The surface this binder covers is a patch of β-strands and neighboring loops on a fimbrial protein from Serratia fonticola. Small alanines, a proline, a valine and a phenylalanine lie there among threonines, acidic side chains and lysines. The binder is a helical minibinder of 68 residues.

Target sequence: MKNVFALSFAALSFLAANNALAADGTINFTGEVIDSACTVTTSNVSVDFGTVAASAFKSAGDTVSPKEFQISLTGCPAAVTASGATVRFDATPDATNPNLFSIGASSTAAGVGITVLDAKAAVVTPNSDSSIYTLAETGTNVLDFVAKLQSTSSTVTAGTISTTANFTVVYQ

Starting design: SEMAEKLKKEIKALVKELEERGDLDMGRFFARQLVIMEENDDDTEENLQTLLDAAKAEVAELDAAESN

The predicted pose of the binder on its target:
């Protein structure tokens, strides 16, 4: 009796796909970690516009009651004095004129916002940087600002003004 | 520079006008920024022109208020 062996080898050829890892692009990360910053000595600044007659506003865009305020810095290291600093105010913009700070929901006056000028008398828009302030290593660095009330309507409604903003010193 | 000195003179004239017209807070503010710019050697023509333009705008605001 003759036995015939049929050898059937099903070779499962797994073609190894050589997946070369190639980059599709590059991302460049840059930045700097600085050793120190100035000390802010005026962490709570108050501005009182006083009593202002609604009739002092004659047209939309009129400004009244300029009040100076200051942010003071000490102990500025040489690393930051070469480039100076800006100030950014984190605040809600006025709904009618986004260059103004909103007087906020706690205020009962209407048709008015707050405009802020930096030391170059440039308007500081909410959530944007001021002009650059020059810093010295010694003494107190006084960063000057002016706040004014500015109408957003030809009719300003009498009431109180009570709002807050936060500030951040941004080193260049 | 000669231009920088001209700009400073114009700023000082507007400061005096603001003070005479009762805008003491803005007059004092502009005067102080000019002094600070000079102390910091930051009294460039560009910075002085910006300060001058702002002082002119303040005077224009007073003029508009008096016309209404």
């Amino acid at each position: 009796m003759k036995n015939v062996f049929a050898l059937s080898f099903a070779a499962l050829s797994f073609l190894a796909a050589n997946n070369a890892l190639a980059a599709d692009g590059t991302i460049n990360f840059t930045g700097e970690v600085i050793d120190s910053a100035c000390t802010v000595t005026t962490s709570n600044v108050s501005v009182d516009f006083g009593t202002v007659a609604a009739s002092a506003f004659k047209s939309a865009g009129d400004t009244v009651s300029p009040k100076e305020f200051q942010i003071s810095l000490t102990g500025c290291p040489a690393a930051v004095t070469a480039s100076g600093a800006t100030v950014r105010f984190d605040a809600t913009p006025d709904a009618t004129n986004p260059n103004l700070f909103s007087i906020g929901a706690s205020s009962t006056a209407a048709g008015v916002g707050i405009t802020v000028l930096d030391a170059k008398a440039a308007v500081v828009t909410p959530n944007s940087d001021s002009s650059i302030y020059t810093l010295a290593e010694t003494g107190t660095n006084v960063l000057d600002f002016v706040a004014k009330l500015q109408s957003t309507s030809s009719t300003v409604t009498a009431g109180t003004i009570s709002t807050t903003a936060n500030f951040t010193v941004v080193y260049q | 520079s000669e231009m920088a000195e001209k700009l400073k003179k114009e700023i000082k004239a507007l400061v005096k006008e603001l003070e005479e017209r009762g805008d003491l807070d803005m007059g004092r503010f502009f005067a102080r920024q000019l002094v600070i710019m000079e102390e910091n050697d930051d009294d460039t023509e560009e910075n002085l022109q910006t300060l001058l333009d702002a002082a002119k705008a303040e005077v224009a605001e007073l003029d508009a208020a008096e016309s209404n």

Nothing here is measured: all structures and effects on binding are computed. Each candidate is built from the best design so far and compared with it. The starting design cannot be placed reliably on the target, so at first there are no contacts to reason from.

The first candidate changes phenylalanine 29 to isoleucine and arginine 32 to histidine, both in the binder's second helix. Predicted binding worsens. Neither design has a dependable pose, so contacts cannot explain why. An aromatic ring and a long, positively charged side chain are removed together, and either loss could matter. Both original residues stay.

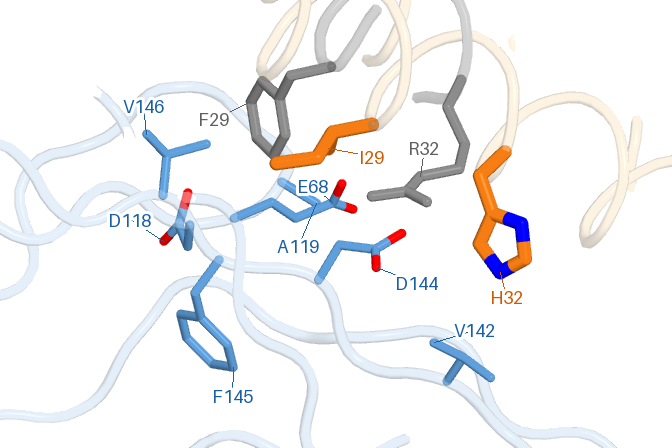
Phenylalanine 29 to isoleucine and arginine 32 to histidine, with old side chains in gray, new ones in orange and target residues, including Glu68, Asp144 and Phe145, in blue. In every panel, a dashed line is a polar contact in that particular model; only those that persist from model to model count as bonds in the text.

Changing glutamate 61 to aspartate, in the binder's third helix, is judged neutral for predicted binding. The side chain becomes one carbon shorter and keeps its negative charge, and the binder's placement remains uncertain. The substitution is not kept.

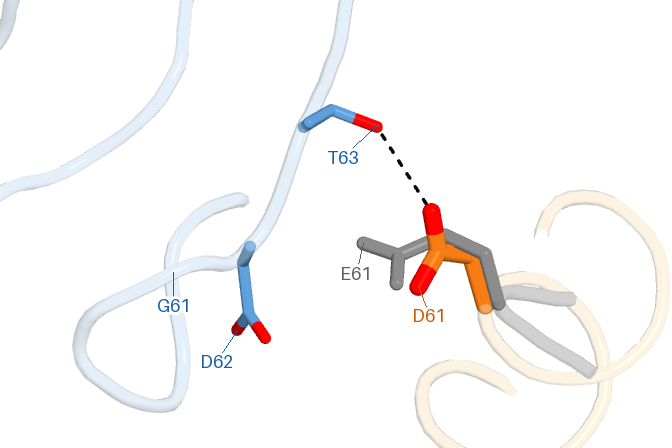
Glutamate 61 to aspartate, with target Gly61, Asp62 and Thr63.

With threonine 50 to aspartate, also in the third helix, we would expect binding on par with the best design so far. Adding a negative charge here does not settle the binder onto the target, and there are no contacts to compare. Threonine stays.

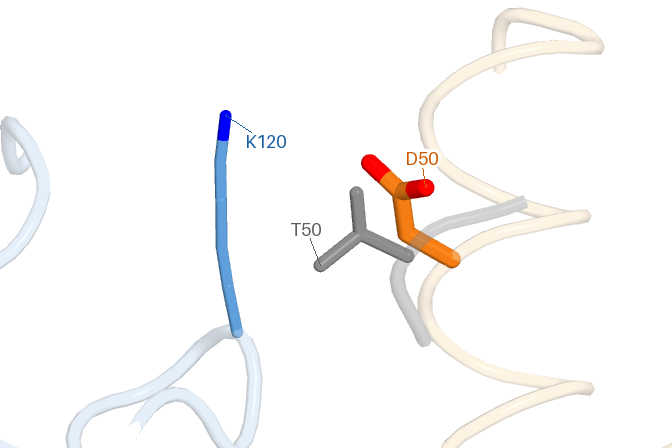
Threonine 50 to aspartate, with target Lys120.

The candidate combining phenylalanine 29 to valine with threonine 50 to tyrosine shows reduced binding in the prediction. Its pose is again unresolved. Both candidates that put a smaller, β-branched residue at binder position 29 have lost ground, which hints that the ring is useful, but each carries a second substitution that could be responsible. The starting design stands.

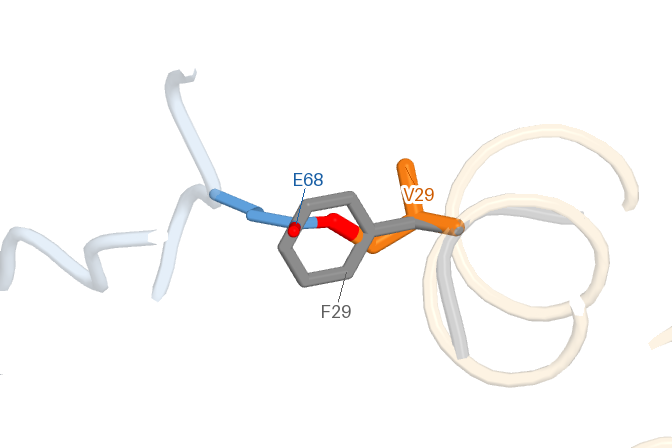
Phenylalanine 29 to valine near target Glu68, with the old binder laid onto the new pose.

Aspartate 42 to glutamate, in the loop between the binder's second and third helices, ties with the best design so far in predicted binding. The longer side chain is modelled with a hydrogen bond to target Thr134, where the aspartate had no reliable placement. A plausible contact need not amount to a gain, and the substitution is set aside.

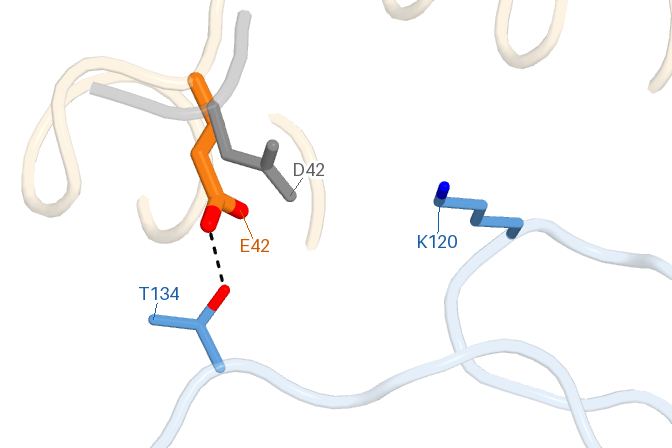
Aspartate 42 to glutamate, with target Lys120 and Thr134.

For glutamate 61 to glutamine, the direction of predicted binding is upward. The binder now takes a defined pose, in which its Gln61 rests against target Thr63 and hydrogen bonds to both the side chain and the backbone of that residue. An amide can donate hydrogen bonds as a carboxylate cannot, and it avoids repulsion from nearby target Asp62. Since aspartate made no difference here, replacing the acid with a neutral amide is probably what helps. This candidate becomes the best design so far.

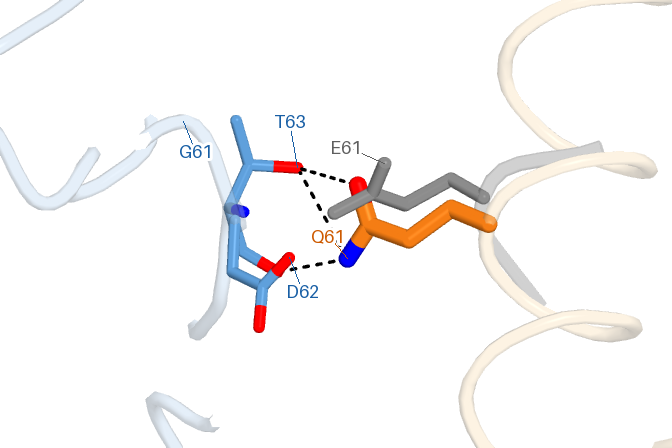
Glutamate 61 to glutamine, with target Gly61, Asp62 and Thr63.

With asparagine 40 to threonine in the second helix and alanine 54 to glutamate in the third, predicted binding worsens sharply. Beforehand, binder Asn40 lies against target Thr134 and binder Ala54 grazes target Ala121. Afterward, the binder has no reliable placement. A larger, charged residue may fit poorly beside the target's alanine, or threonine may be a poor replacement for asparagine; the effects cannot be separated. Both are dropped.

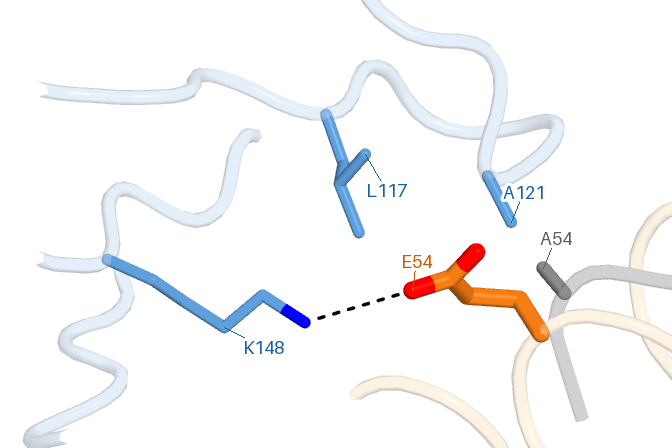
Alanine 54 to glutamate, with target Leu117, Ala121 and Lys148.

Glutamine 33 to arginine, paired with threonine 50 to alanine, is judged unfavorable for predicted binding. In the second helix, binder Gln33 had been touching target Ala119 and hydrogen bonding to target Asp144, while binder Thr50 sat against target Ala122. The pose now becomes uncertain. Arginine might seem a natural partner for an aspartate, but its bulk may not fit, and trimming the threonine may also cost packing. Neither is kept.

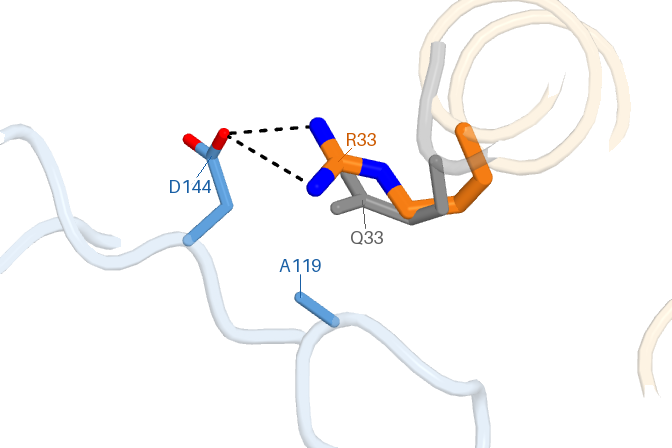
Glutamine 33 to arginine, with target Ala119 and Asp144.

For aspartate 42 to glutamate, now made on the design carrying Gln61, we would expect binding to match the best design so far. Binder Asp42 forms a salt bridge with target Lys120, whereas glutamate hydrogen bonds to target Thr134 instead. One polar interaction seems to be traded for another of similar worth, and aspartate stays.

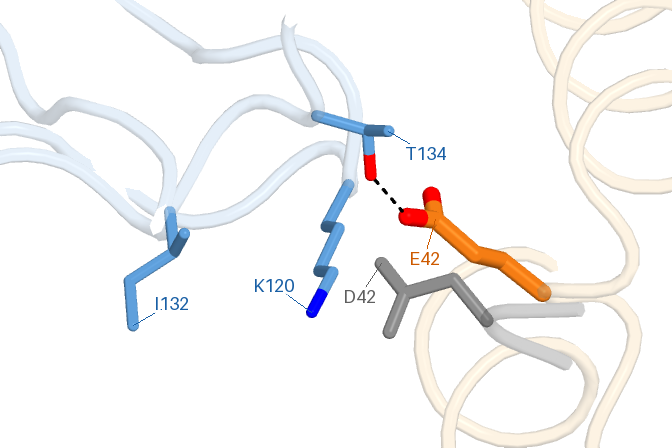
Aspartate 42 to glutamate, with target Lys120, Ile132 and Thr134.

The candidate changing aspartate 25 to threonine, in the second helix, shows greatly improved binding in the prediction. The aspartate only brushes target Pro66 and Glu68, while threonine settles against Pro66. Its methyl group suits the nonpolar proline ring, and the substitution also removes a negative charge from beside the target's glutamate. Both effects probably contribute. Thr25 is carried forward along with Gln61.

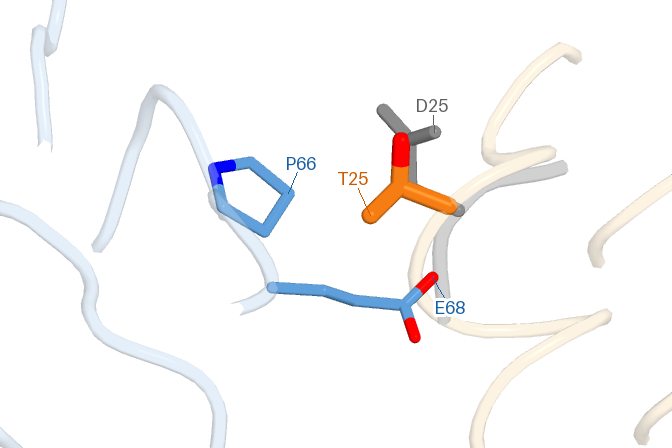
Aspartate 25 to threonine, with target Pro66 and Glu68.

When asparagine 40 to leucine is set against the best design so far, the predicted advantage lies heavily with the existing design. Leucine still contacts target Thr134, but elsewhere binder Thr50 loses its contact with target Ala122. These differences hardly account for so large a drop. Taken with the earlier threonine candidate, the result suggests that the polar amide suits this spot, and Asn40 remains.

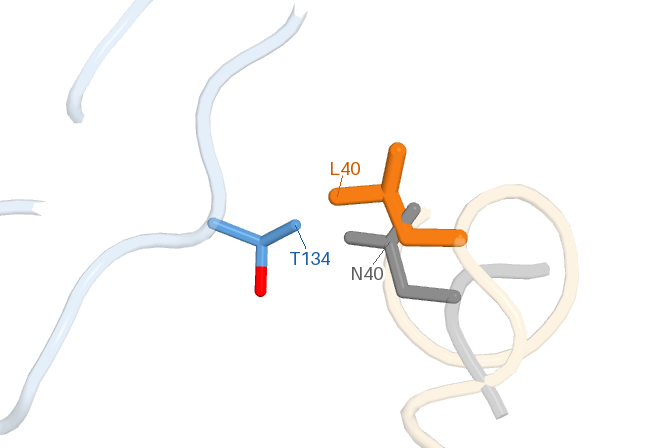
Asparagine 40 to leucine, with target Thr134.

Methionine 37 to glutamine in the second helix, together with asparagine 47 to threonine in the third, sends predicted binding steeply downward. Both original residues lie against target Lys120. Threonine keeps that contact, but glutamine scarcely reaches the lysine, whose hydrocarbon stem may prefer methionine. Elsewhere, binder Met26 gains target Lys148, while binder Phe29 and Thr50 lose target Phe145 and Ala122, respectively. Neither substitution can be blamed alone, and both are discarded.

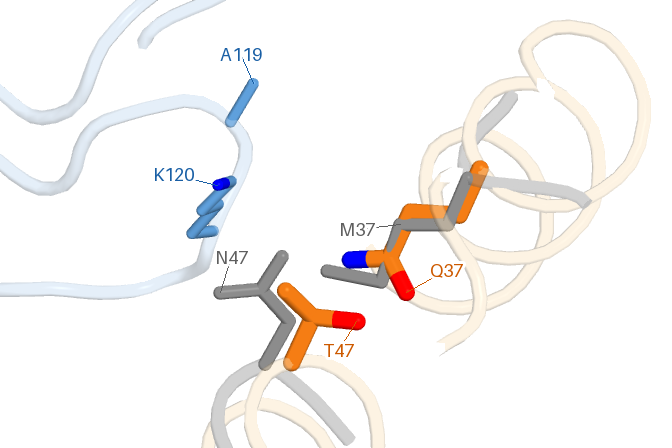
Methionine 37 to glutamine and asparagine 47 to threonine, with target Ala119 and Lys120.

With asparagine 47 to glutamate, predicted binding worsens. The residue goes from resting against target Lys120 to forming a salt bridge with it, but the lysine loses its salt bridge to binder Asp42 and its contact with binder Met37. Binder Phe29 also exchanges target Phe145 for Ala119 and Ala121, and binder Met26 picks up target Lys148. The new acid appears to compete for a lysine that already has good partners. Asn47 stays.

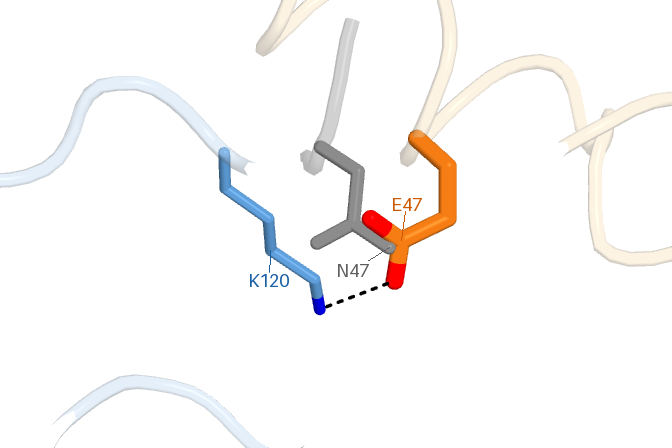
Asparagine 47 to glutamate, with target Lys120.

Phenylalanine 29 to glutamate is judged strongly unfavorable for predicted binding. The binder's ring lies across target Glu68, Asp144, Phe145 and Val146, and with glutamate no trustworthy pose remains. The likely cause is the loss of a broad packing surface, compounded by a negative charge next to the target's acids. This single substitution supports the earlier hint about the ring, which is retained.

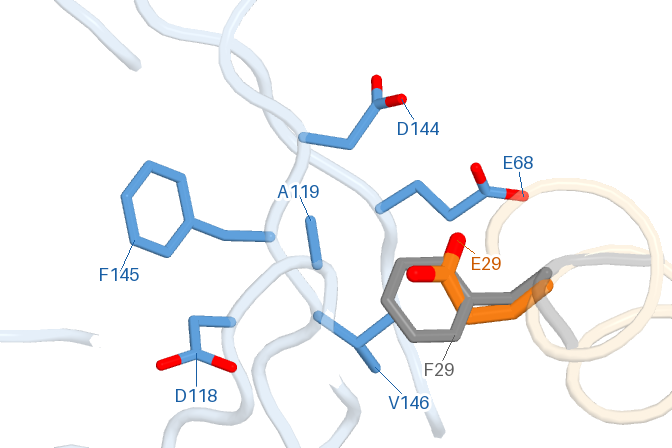
Phenylalanine 29 to glutamate, laid onto the earlier design's pose, with target residues including Glu68, Asp144, Phe145 and Val146.

For leucine 51 to glutamate, in the third helix, we would expect much weaker binding than that of the best design so far. Both side chains make only glancing contact with target Lys120 and Ala121, so the contacts do not explain the difference. One possibility is that the carboxylate is partly shielded from water without gaining a salt bridge in return. The substitution is rejected.

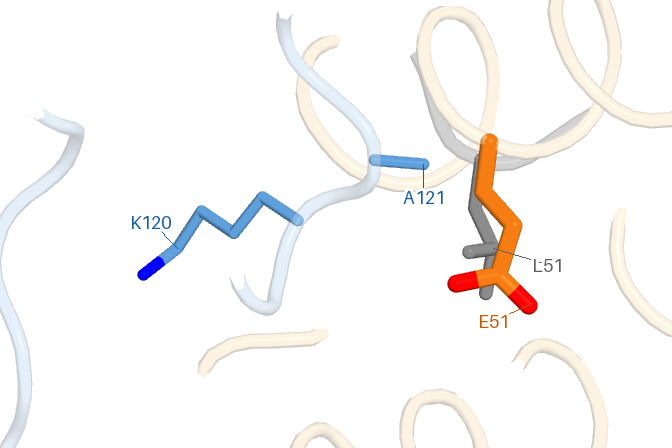
Leucine 51 to glutamate, with target Lys120 and Ala121.

The candidate joining glutamine 33 to asparagine with leucine 51 to methionine shows improved binding in the prediction. The shorter amide preserves the contact with target Ala119 and the hydrogen bond to target Asp144. Flexible, nonpolar methionine fits against target Ala121, which leucine only skimmed, and binder Asp42 adds close packing with target Lys120. A snugger fit along this target loop is a reasonable explanation, though neither substitution is tested alone. Both are carried forward.

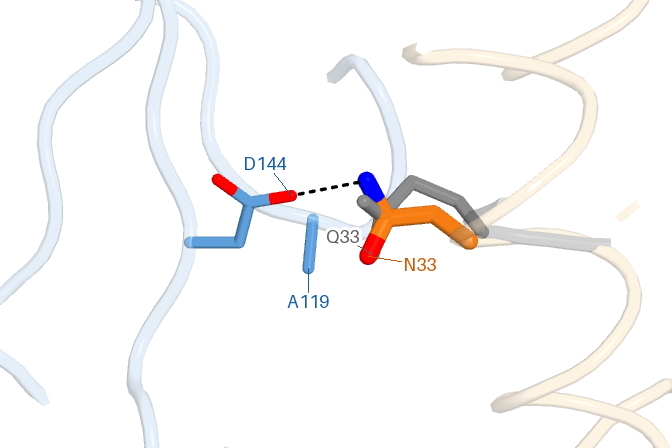
Glutamine 33 to asparagine, with target Ala119 and Asp144.

Phenylalanine 29 to tyrosine, compared with the best design so far, gives a tie in predicted binding. Tyrosine keeps the ring's contacts, adds one with target Asp118, and hydrogen bonds to the target backbone at Leu117, Asp118, Asp144 and Phe145. Those bonds may only repay the cost of taking the hydroxyl out of water. Phenylalanine stays.

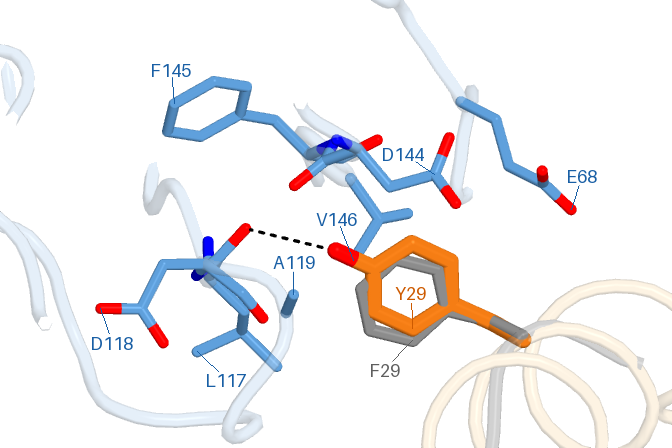
Phenylalanine 29 to tyrosine, with target residues including Leu117, Asp118, Asp144 and Phe145.

The best design overall carries aspartate 25 to threonine, glutamine 33 to asparagine, leucine 51 to methionine and glutamate 61 to glutamine. It is predicted to bind far better than the starting design, and its interface is modelled with confidence.

Final design: SEMAEKLKKEIKALVKELEERGDLTMGRFFARNLVIMEENDDDTEENLQTMLDAAKAEVAQLDAAESN

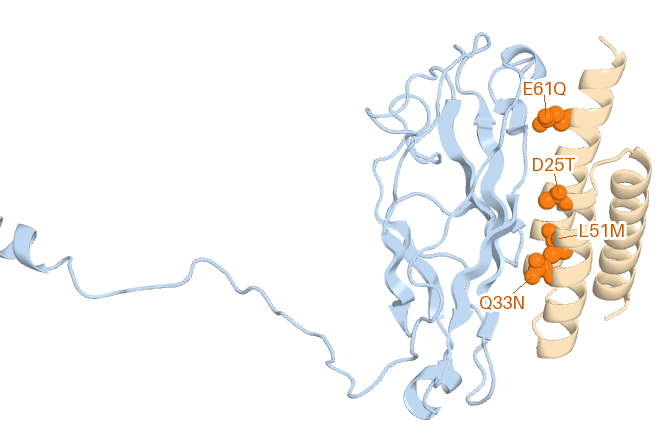
The whole final complex, with the target in pale blue, the binder in pale orange and the side chains that differ from the start as orange spheres.

On this target, the predictions favor a binder whose second helix lays uncharged side chains over the strands and the adjoining proline. Binder Thr25 and Met26 cover target Pro66, and position 29 does best with an aromatic ring, either phenylalanine or tyrosine, across target Glu68, Asp144, Phe145 and Val146. Beside it, binder Arg32 forms salt bridges with those target acids, and an amide at position 33 hydrogen bonds to Asp144. In the third helix, glutamine is favored at position 61 for its hydrogen bonds to target Thr63, while binder Glu58, which no candidate varies, pairs with target Lys148.

Around the target's Lys120, the favored arrangement is binder Met37 and Asn47 packed against the side chain, with Asp42 supplying the opposite charge, although glutamate is tolerated at 42. The target's Ala121 takes nonpolar partners in binder Phe30 and Met51, its Ala122 meets binder Thr50, and its Thr134 is best served by asparagine at position 40. The predictions argue against acids at binder positions 25, 29, 51 and 61, against leucine at 40, and against a glutamate at 47, whose new salt bridge comes at the expense of contacts already in place.